User: How does a small helical binder hold a patch where greasy side chains sit among charged and polar ones? The target is the DNA-binding protein Tfx from Methanosarcinales, and the binder has 76 residues.

Target: MPFVESFLTKRQKWVLELRLKGYTQEKIADILKTSRANVSILEKRAYQNIKKAQNTLKEWDQLQAIVSIQIDENTDIMDIPGIIFNEADKAGIKVTENSLDVVTTIHNSIPDVIQHRRIERKITAFISREGEVSFD

Starting binder: SDEDVVAMAWSERMEEVNADDEDKFEQLMELIVKIHRVVERYRAQGNDSARRAFKEEIAELFRENGLDDKAEIVLN

Here is the predicted structure of the unmutated complex.
Amino acid sequence: MPFVESFLTKRQKWVLELRLKGYTQEKIADILKTSRANVSILEKRAYQNIKKAQNTLKEWDQLQAIVSIQIDENTDIMDIPGIIFNEADKAGIKVTENSLDVVTTIHNSIPDVIQHRRIERKITAFISREGEVSFD
Amino acid sequence: SDEDVVAMAWSERMEEVNADDEDKFEQLMELIVKIHRVVERYRAQGNDSARRAFKEEIAELFRENGLDDKAEIVLN
Repeated sequence: MPFVESFLTKRQKWVLELRLKGYTQEKIADILKTSRANVSILEKRAYQNIKKAQNTLKEWDQLQAIVSIQIDENTDIMDIPGIIFNEADKAGIKVTENSLDVVTTIHNSIPDVIQHRRIERKITAFISREGEVSFD
Repeated sequence: SDEDVVAMAWSERMEEVNADDEDKFEQLMELIVKIHRVVERYRAQGNDSARRAFKEEIAELFRENGLDDKAEIVLN
């Protein structure tokens, strides 16, 4: 039998559900018979728990990655796809993402690293056995 | 492929942008995110009948960003 546990508490789930339906924190506080300040805390904790779970899954995928590629600071983000594809070819792995996918992934997953079109720190690209690319 | 043409059109414009022009950089990064969402939808449809709508949708995104020349390349 599957065990289903969640890092979200019942009240956290309820707050998120009502927010997704468009309710304000004040209205949610009325519904839950609590303060707006407490709803704000519940919502913040809910998103923190979601983010931690997402990070855990990302780390697990990276631990299972069969290729990791160091990309030096000040590398132009437009050069990163070529670097990844070249290293994947050397390792005999077919990358399932194209350059548009790779640049979009960089923007979506590590946007704070990008300054003036360049990365501000060394990063690691990971290629899964299935050919999916991720970044730390 | 049609996706390769789109990627090339976008990257050619990005390569022309002055590295100091942060506003143009952000505009093009916002554009690629929108383009990527259209690409994902087209991939999920998995048929040639969606091809014209895909190309027109991408061309509209380019035009909205003042890139009429890229829009024409995509529509070819």

Model: It has to cover the target's Ile77, Met78, Leu100 and Val103 while accommodating neighbors such as Asp101, His116 and Arg117, and it brings two helices to the job. All structures and outcomes here are computed, with effects on binding inferred from modelled complexes rather than measured. Each step makes one or two swaps in the template, meaning the best binder so far.

User: What do Phe25His and Val33Ile do in the binder's second helix?

Model: The variant is expected to be a far weaker binder. Phe25 lies against the target's Ile77, Ile114 and Arg117, and Val33 against His107. Afterwards, no reliable complex emerges. Polar histidine may suit that largely greasy spot poorly, though isoleucine's extra bulk could also matter.

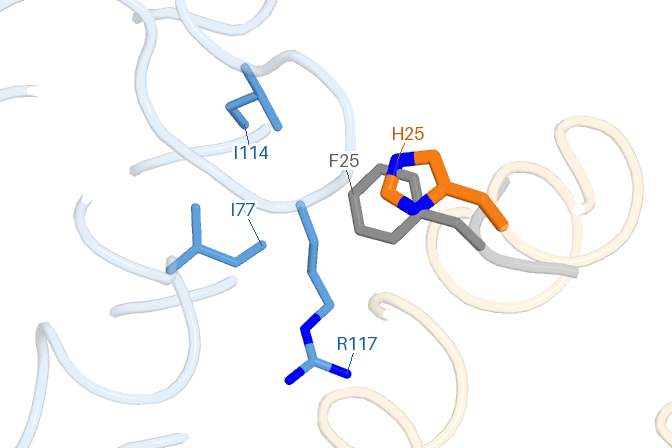
Phe25His beside the target's Ile77, Ile114 and Arg117, with the old side chain gray, the new one orange and target residues blue. Dashes in these pictures mark polar contacts in a single prediction; the description keeps to bonds found in a majority of the models.

User: And His36Gln with Arg43Lys, further along that helix?

Model: Expect a much weaker binder. His36 rests on the target's Leu100, Asp101 and Thr104 and hydrogen-bonds to Asp101. Glutamine hydrogen-bonds to all three but loses the packing, while Lys43 fails to keep arginine's salt bridge to Asp101. The added hydrogen bonds apparently cannot cover those losses.

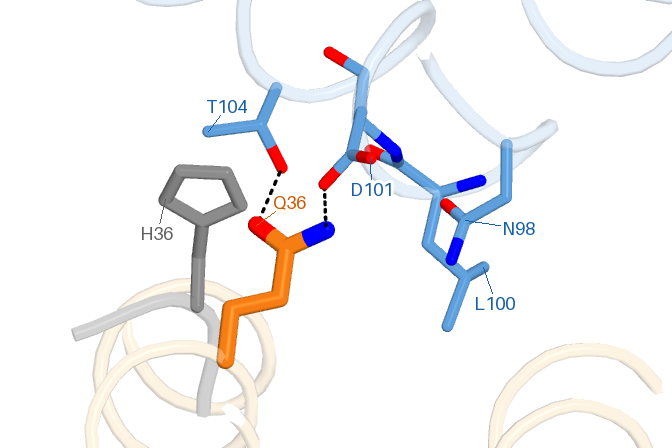
His36Gln with the target's Leu100, Asp101 and Thr104.

User: What about Glu15Arg in the first helix and Ile32Arg in the second?

Model: This pair is expected to make a stronger binder, and it becomes the template. Glu15 forms a salt bridge with the target's Arg117, whereas Arg15 pairs with Asp79 and hydrogen-bonds to the backbone of Met78. Arg32 keeps isoleucine's contacts with Leu100 and Val103, and its long, polar-tipped chain adds packing and hydrogen bonds at Thr104 and His107. The binder's Ser11 also gains a hydrogen bond to the target's Ser99. Since the swaps arrive together, neither can claim the credit.

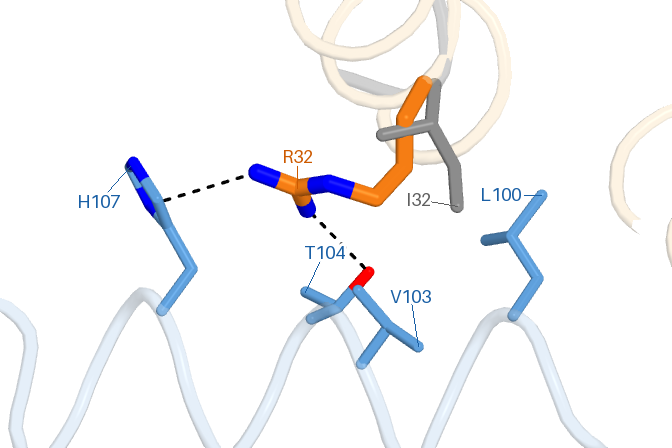
Ile32Arg with the target's Leu100, Val103, Thr104 and His107.

User: How do Val17Met and Arg43Gln compare with that template?

Model: A far weaker binder is predicted, with no dependable pose. Val17, in a loop, hydrogen-bonds through its backbone to the target's Arg117, which methionine could also do. Neutral glutamine cannot form the salt bridge to Asp101, making it a plausible but unproven culprit.

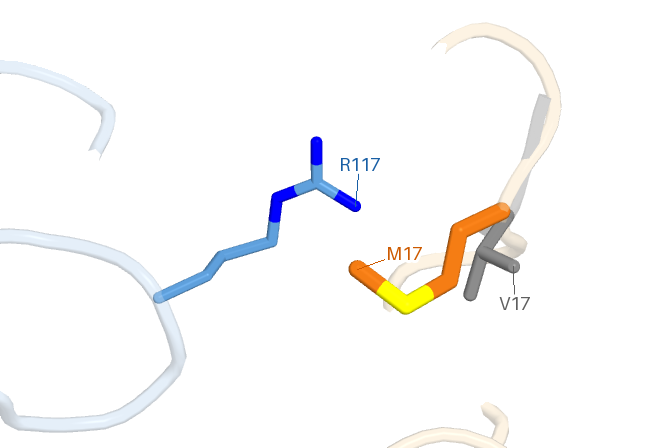
Val17Met near the target's Arg117.

User: What happens with Phe25Trp and Arg32Gln?

Model: The result is expected to be a much weaker binder. The larger ring at 25 keeps the target's Arg117 but trades Ile77 for Met78. Gln32 retains only packing on Leu100 and a hydrogen bond to Thr104. The binder's Met29 also leaves Ile77 and Val103 for His107, so poorer coverage of the hydrophobic patch may be the cost.

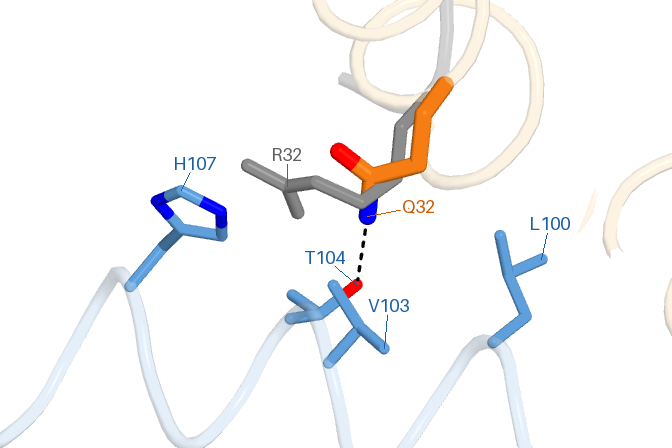
Arg32Gln with the target's Leu100, Val103, Thr104 and His107.

User: And Met14Ile alone, in the first helix?

Model: That is expected to be a far weaker binder. Met14 lies against the target's Met78, and its backbone hydrogen-bonds to Arg117. Isoleucine is also greasy, yet yields no convincing complex. Perhaps its shorter, branched shape cannot follow methionine's flexible reach.

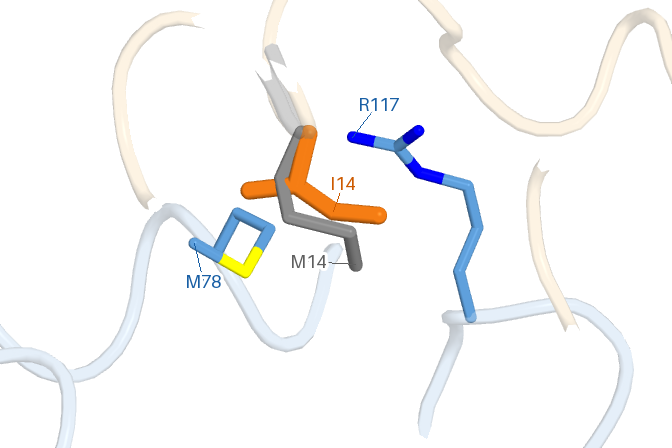
Met14Ile with the target's Met78 and Arg117.

User: What comes of Arg15Leu with Arg43Lys?

Model: The prediction is a much weaker binder, without a settled pose. Leucine can supply neither Arg15's salt bridge to the target's Asp79 nor its side-chain hydrogen bonding. Lysine keeps the charge facing Asp101 but lacks arginine's reach and forked tip. Both acid pairings may suffer.

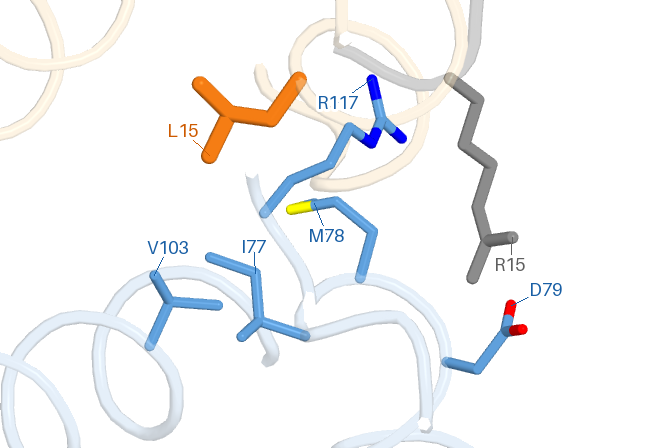
Arg15Leu with the target's Met78, Asp79 and Arg117.

User: Suppose Arg32Gln comes with Ile35Trp?

Model: Together they are expected to give a far weaker binder, and the model cannot place it with confidence. Both original residues touch the target's Leu100. Tryptophan might crowd it while glutamine covers less surface, but their effects cannot be separated.

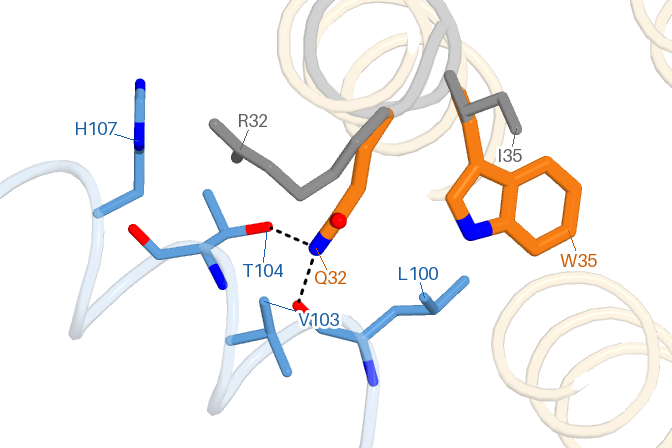
Arg32Gln and Ile35Trp with the target's Leu100, Val103, Thr104 and His107.

User: What does Glu3Asp do near the start of the first helix?

Model: It is expected to be a much weaker binder, with no trustworthy pose. Glu3 only grazes the target's Asn98, and aspartate keeps its charge. The contacts do not explain this.

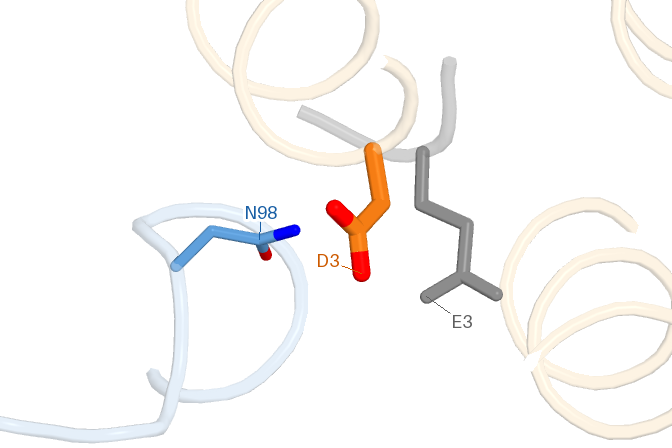
Glu3Asp near the target's Asn98.

User: How about Met14Phe with Glu22Tyr?

Model: A far weaker binder is expected, and its position is unresolved. A rigid ring replaces the methionine against the target's Met78. Another replaces Glu22, which in the second helix leans on His116 and hydrogen-bonds to it. Either ring could fit badly.

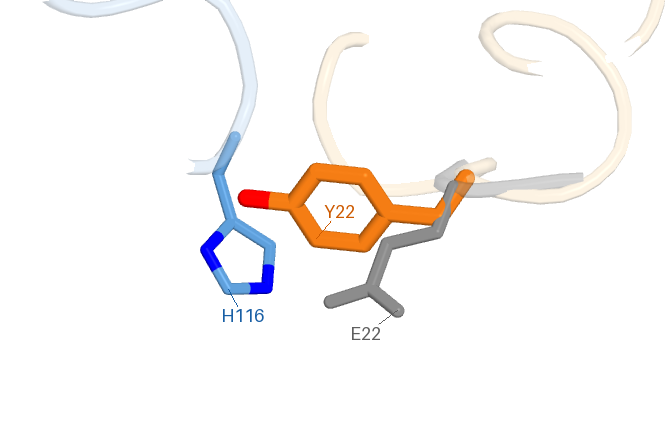
Glu22Tyr beside the target's His116.

User: And Met14Gln by itself?

Model: Glutamine is expected to make a much weaker binder, lacking a reliable pose. It approximates methionine's length but would present a polar amide to the target's Met78, suggesting that length alone is insufficient.

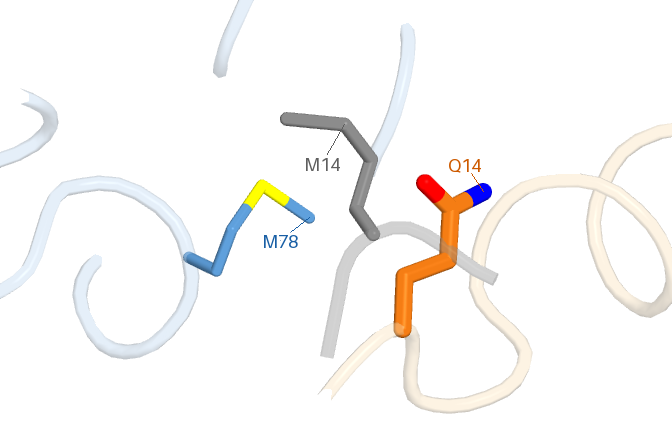
Met14Gln beside the target's Met78.

User: What about Arg32Leu?

Model: It is expected to bind about equally well, so the template stands. Leucine still covers the target's Leu100 and Val103 but gives up Thr104 and His107. Elsewhere, some contacts go, while the binder's Arg15 gains packing on Met78 and Met14 on Arg117. Arg32's hydrogen bonds therefore look dispensable.

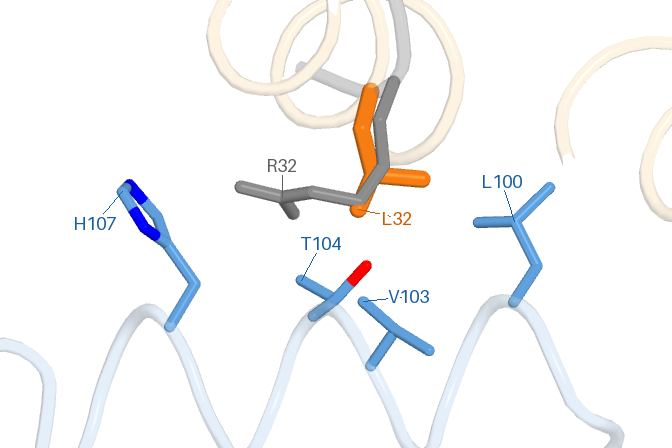
Arg32Leu with the target's Leu100, Val103, Thr104 and His107.

User: How does Met14Asn fare?

Model: It comes out as a far weaker binder in the prediction, with no clear pose. Asparagine is both shorter and more polar. Taken with the other replacements, this suggests the target's Met78 favors a long, flexible, nonpolar partner.

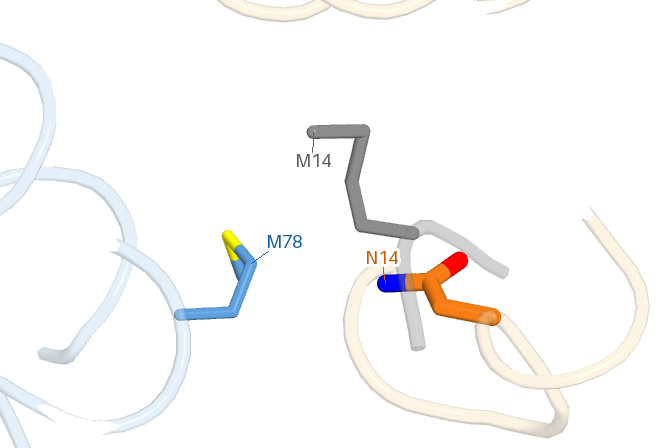
Met14Asn beside the target's Met78.

User: And Trp10Val, a turn earlier in that helix?

Model: Expect a much weaker binder, for which no credible complex forms. Trp10 spans the target's Met78, Leu100 and Val103. Valine is hydrophobic but probably too small to bridge them.

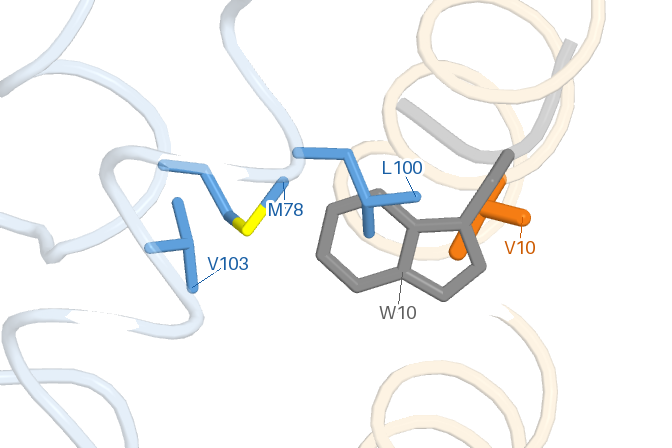
Trp10Val with the target's Met78, Leu100 and Val103.

User: What follows from Ala19Ser with Arg43Glu?

Model: The pair is expected to be a far weaker binder, with its pose uncertain. Ala19, in the loop, only brushes the target's Arg117. Glu43 would turn the attraction to Asp101 into repulsion, the likelier cause, although it is not tested alone.

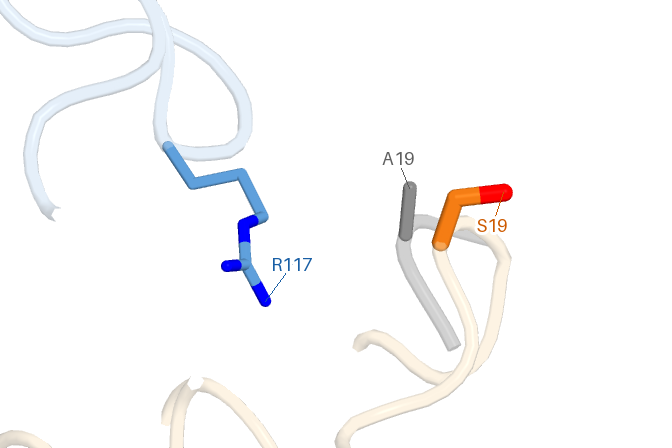
Ala19Ser near the target's Arg117.

User: And Asp4Thr with Arg15Tyr?

Model: A much weaker binder is predicted, with no firm placement. Asp4, in the first helix, hardly reaches the target's Asn98. Tyrosine removes the positive charge paired with Asp79, which may matter more, though either swap could contribute.

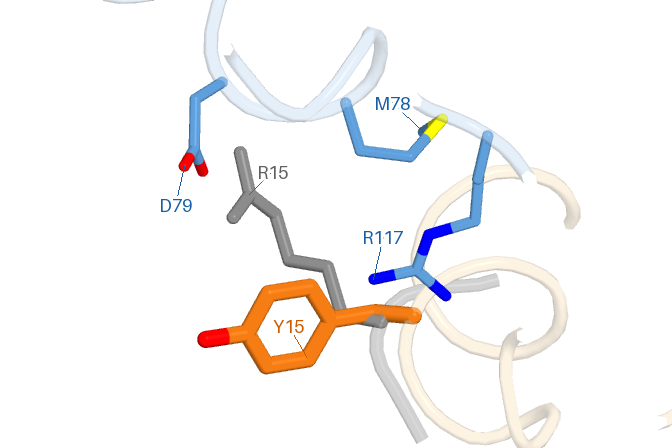
Arg15Tyr with the target's Met78, Asp79 and Arg117.

User: What does Ala7Lys do?

Model: This is expected to be a far weaker binder, and it finds no convincing pose. Ala7 tucks its methyl group from the first helix against the target's Asn98. There may be no room for a long, charged chain.

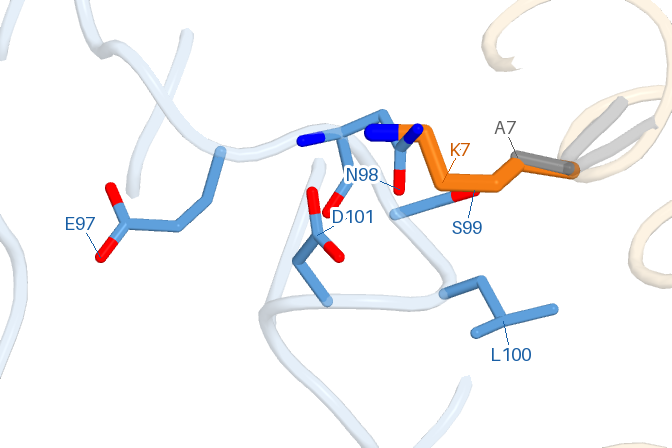
Ala7Lys beside the target's Asn98, Ser99 and Leu100.

User: What about Arg32Gly?

Model: Glycine is expected to give a stronger binder, and this becomes the template. Arginine's packing and hydrogen bonds vanish, leaving only glancing contact with the target's Leu100 and Thr104, and the binder's Met29 loses Ile77. However, the binder's Arg15 gains packing on Met78 and a backbone hydrogen bond to Arg117, while Glu22 gains a hydrogen bond to the backbone of His116. Glycine usually destabilizes helices, but here removing bulk may let the binder settle better elsewhere.

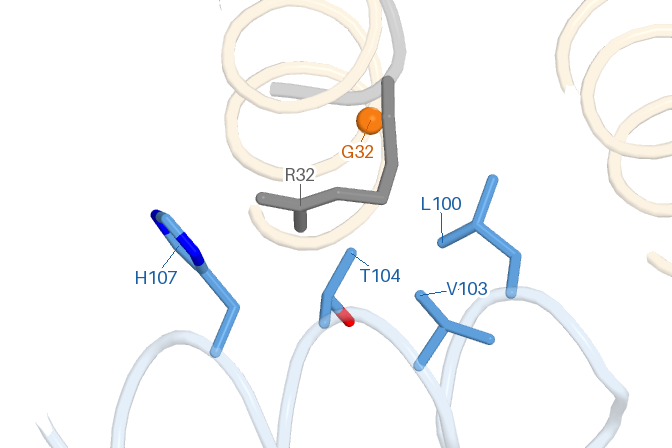
Arg32Gly with the target's Leu100, Val103, Thr104 and His107.

User: And Ser11Thr with Glu16Ala, both in the first helix?

Model: They are expected to make a much weaker binder, with no dependable pose. Ser11 hydrogen-bonds to the target's Ser99, while Glu16 has no lasting target contact. Threonine's extra methyl might disturb that bond, but an effect of Glu16Ala cannot be excluded.

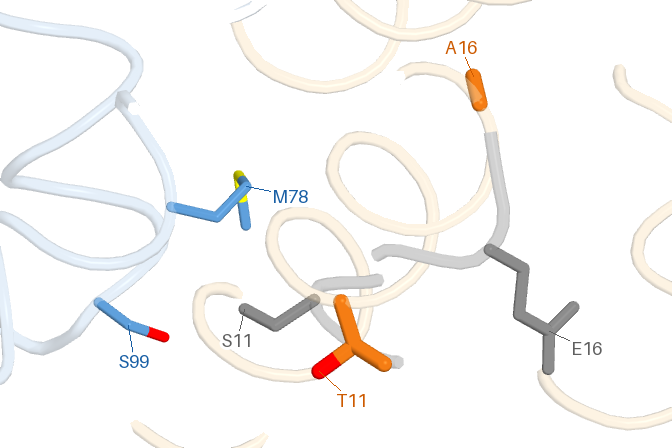
Ser11Thr and Glu16Ala with the target's Met78 and Ser99.

User: Which design comes out best overall?

Model: The one carrying Glu15Arg and, by way of arginine, Ile32Gly. It is expected to be a far stronger binder than the start, and its interface is confidently modelled.

Final binder: SDEDVVAMAWSERMREVNADDEDKFEQLMELGVKIHRVVERYRAQGNDSARRAFKEEIAELFRENGLDDKAEIVLN

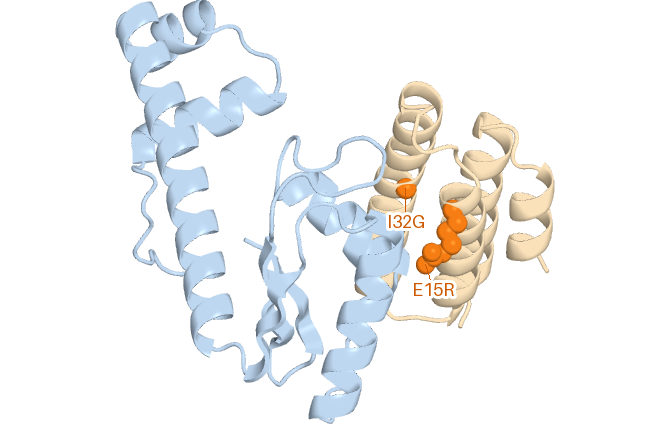
The final complex, with the target pale blue, the binder pale orange and side chains that differ from the start as orange spheres.

User: So what does this target want from a binder?

Model: The predictions favor a closely fitted hydrophobic center: the binder's large Trp10 over the target's Leu100 and Val103, flexible Met14 against Met78, and Phe25 on Ile77, Ile114 and Arg117. Around it, they favor Arg15 and Arg43 facing the target's Asp79 and Asp101, His36 at Asp101, Glu22 at His116, and small Ala7 and Ser11 beside Asn98 and Ser99. Support is firmest for positions 7, 10 and 14, which were changed singly; the others rest on paired swaps.

At binder position 32, glycine does better than arginine despite touching less of the target. The predictions argue against shrinking Trp10, putting a branched or polar residue at 14, putting lysine at 7, or removing the charges opposite the aspartates. Even shortening the peripheral Glu3 is disfavored, so a light contact is no guarantee of a harmless swap.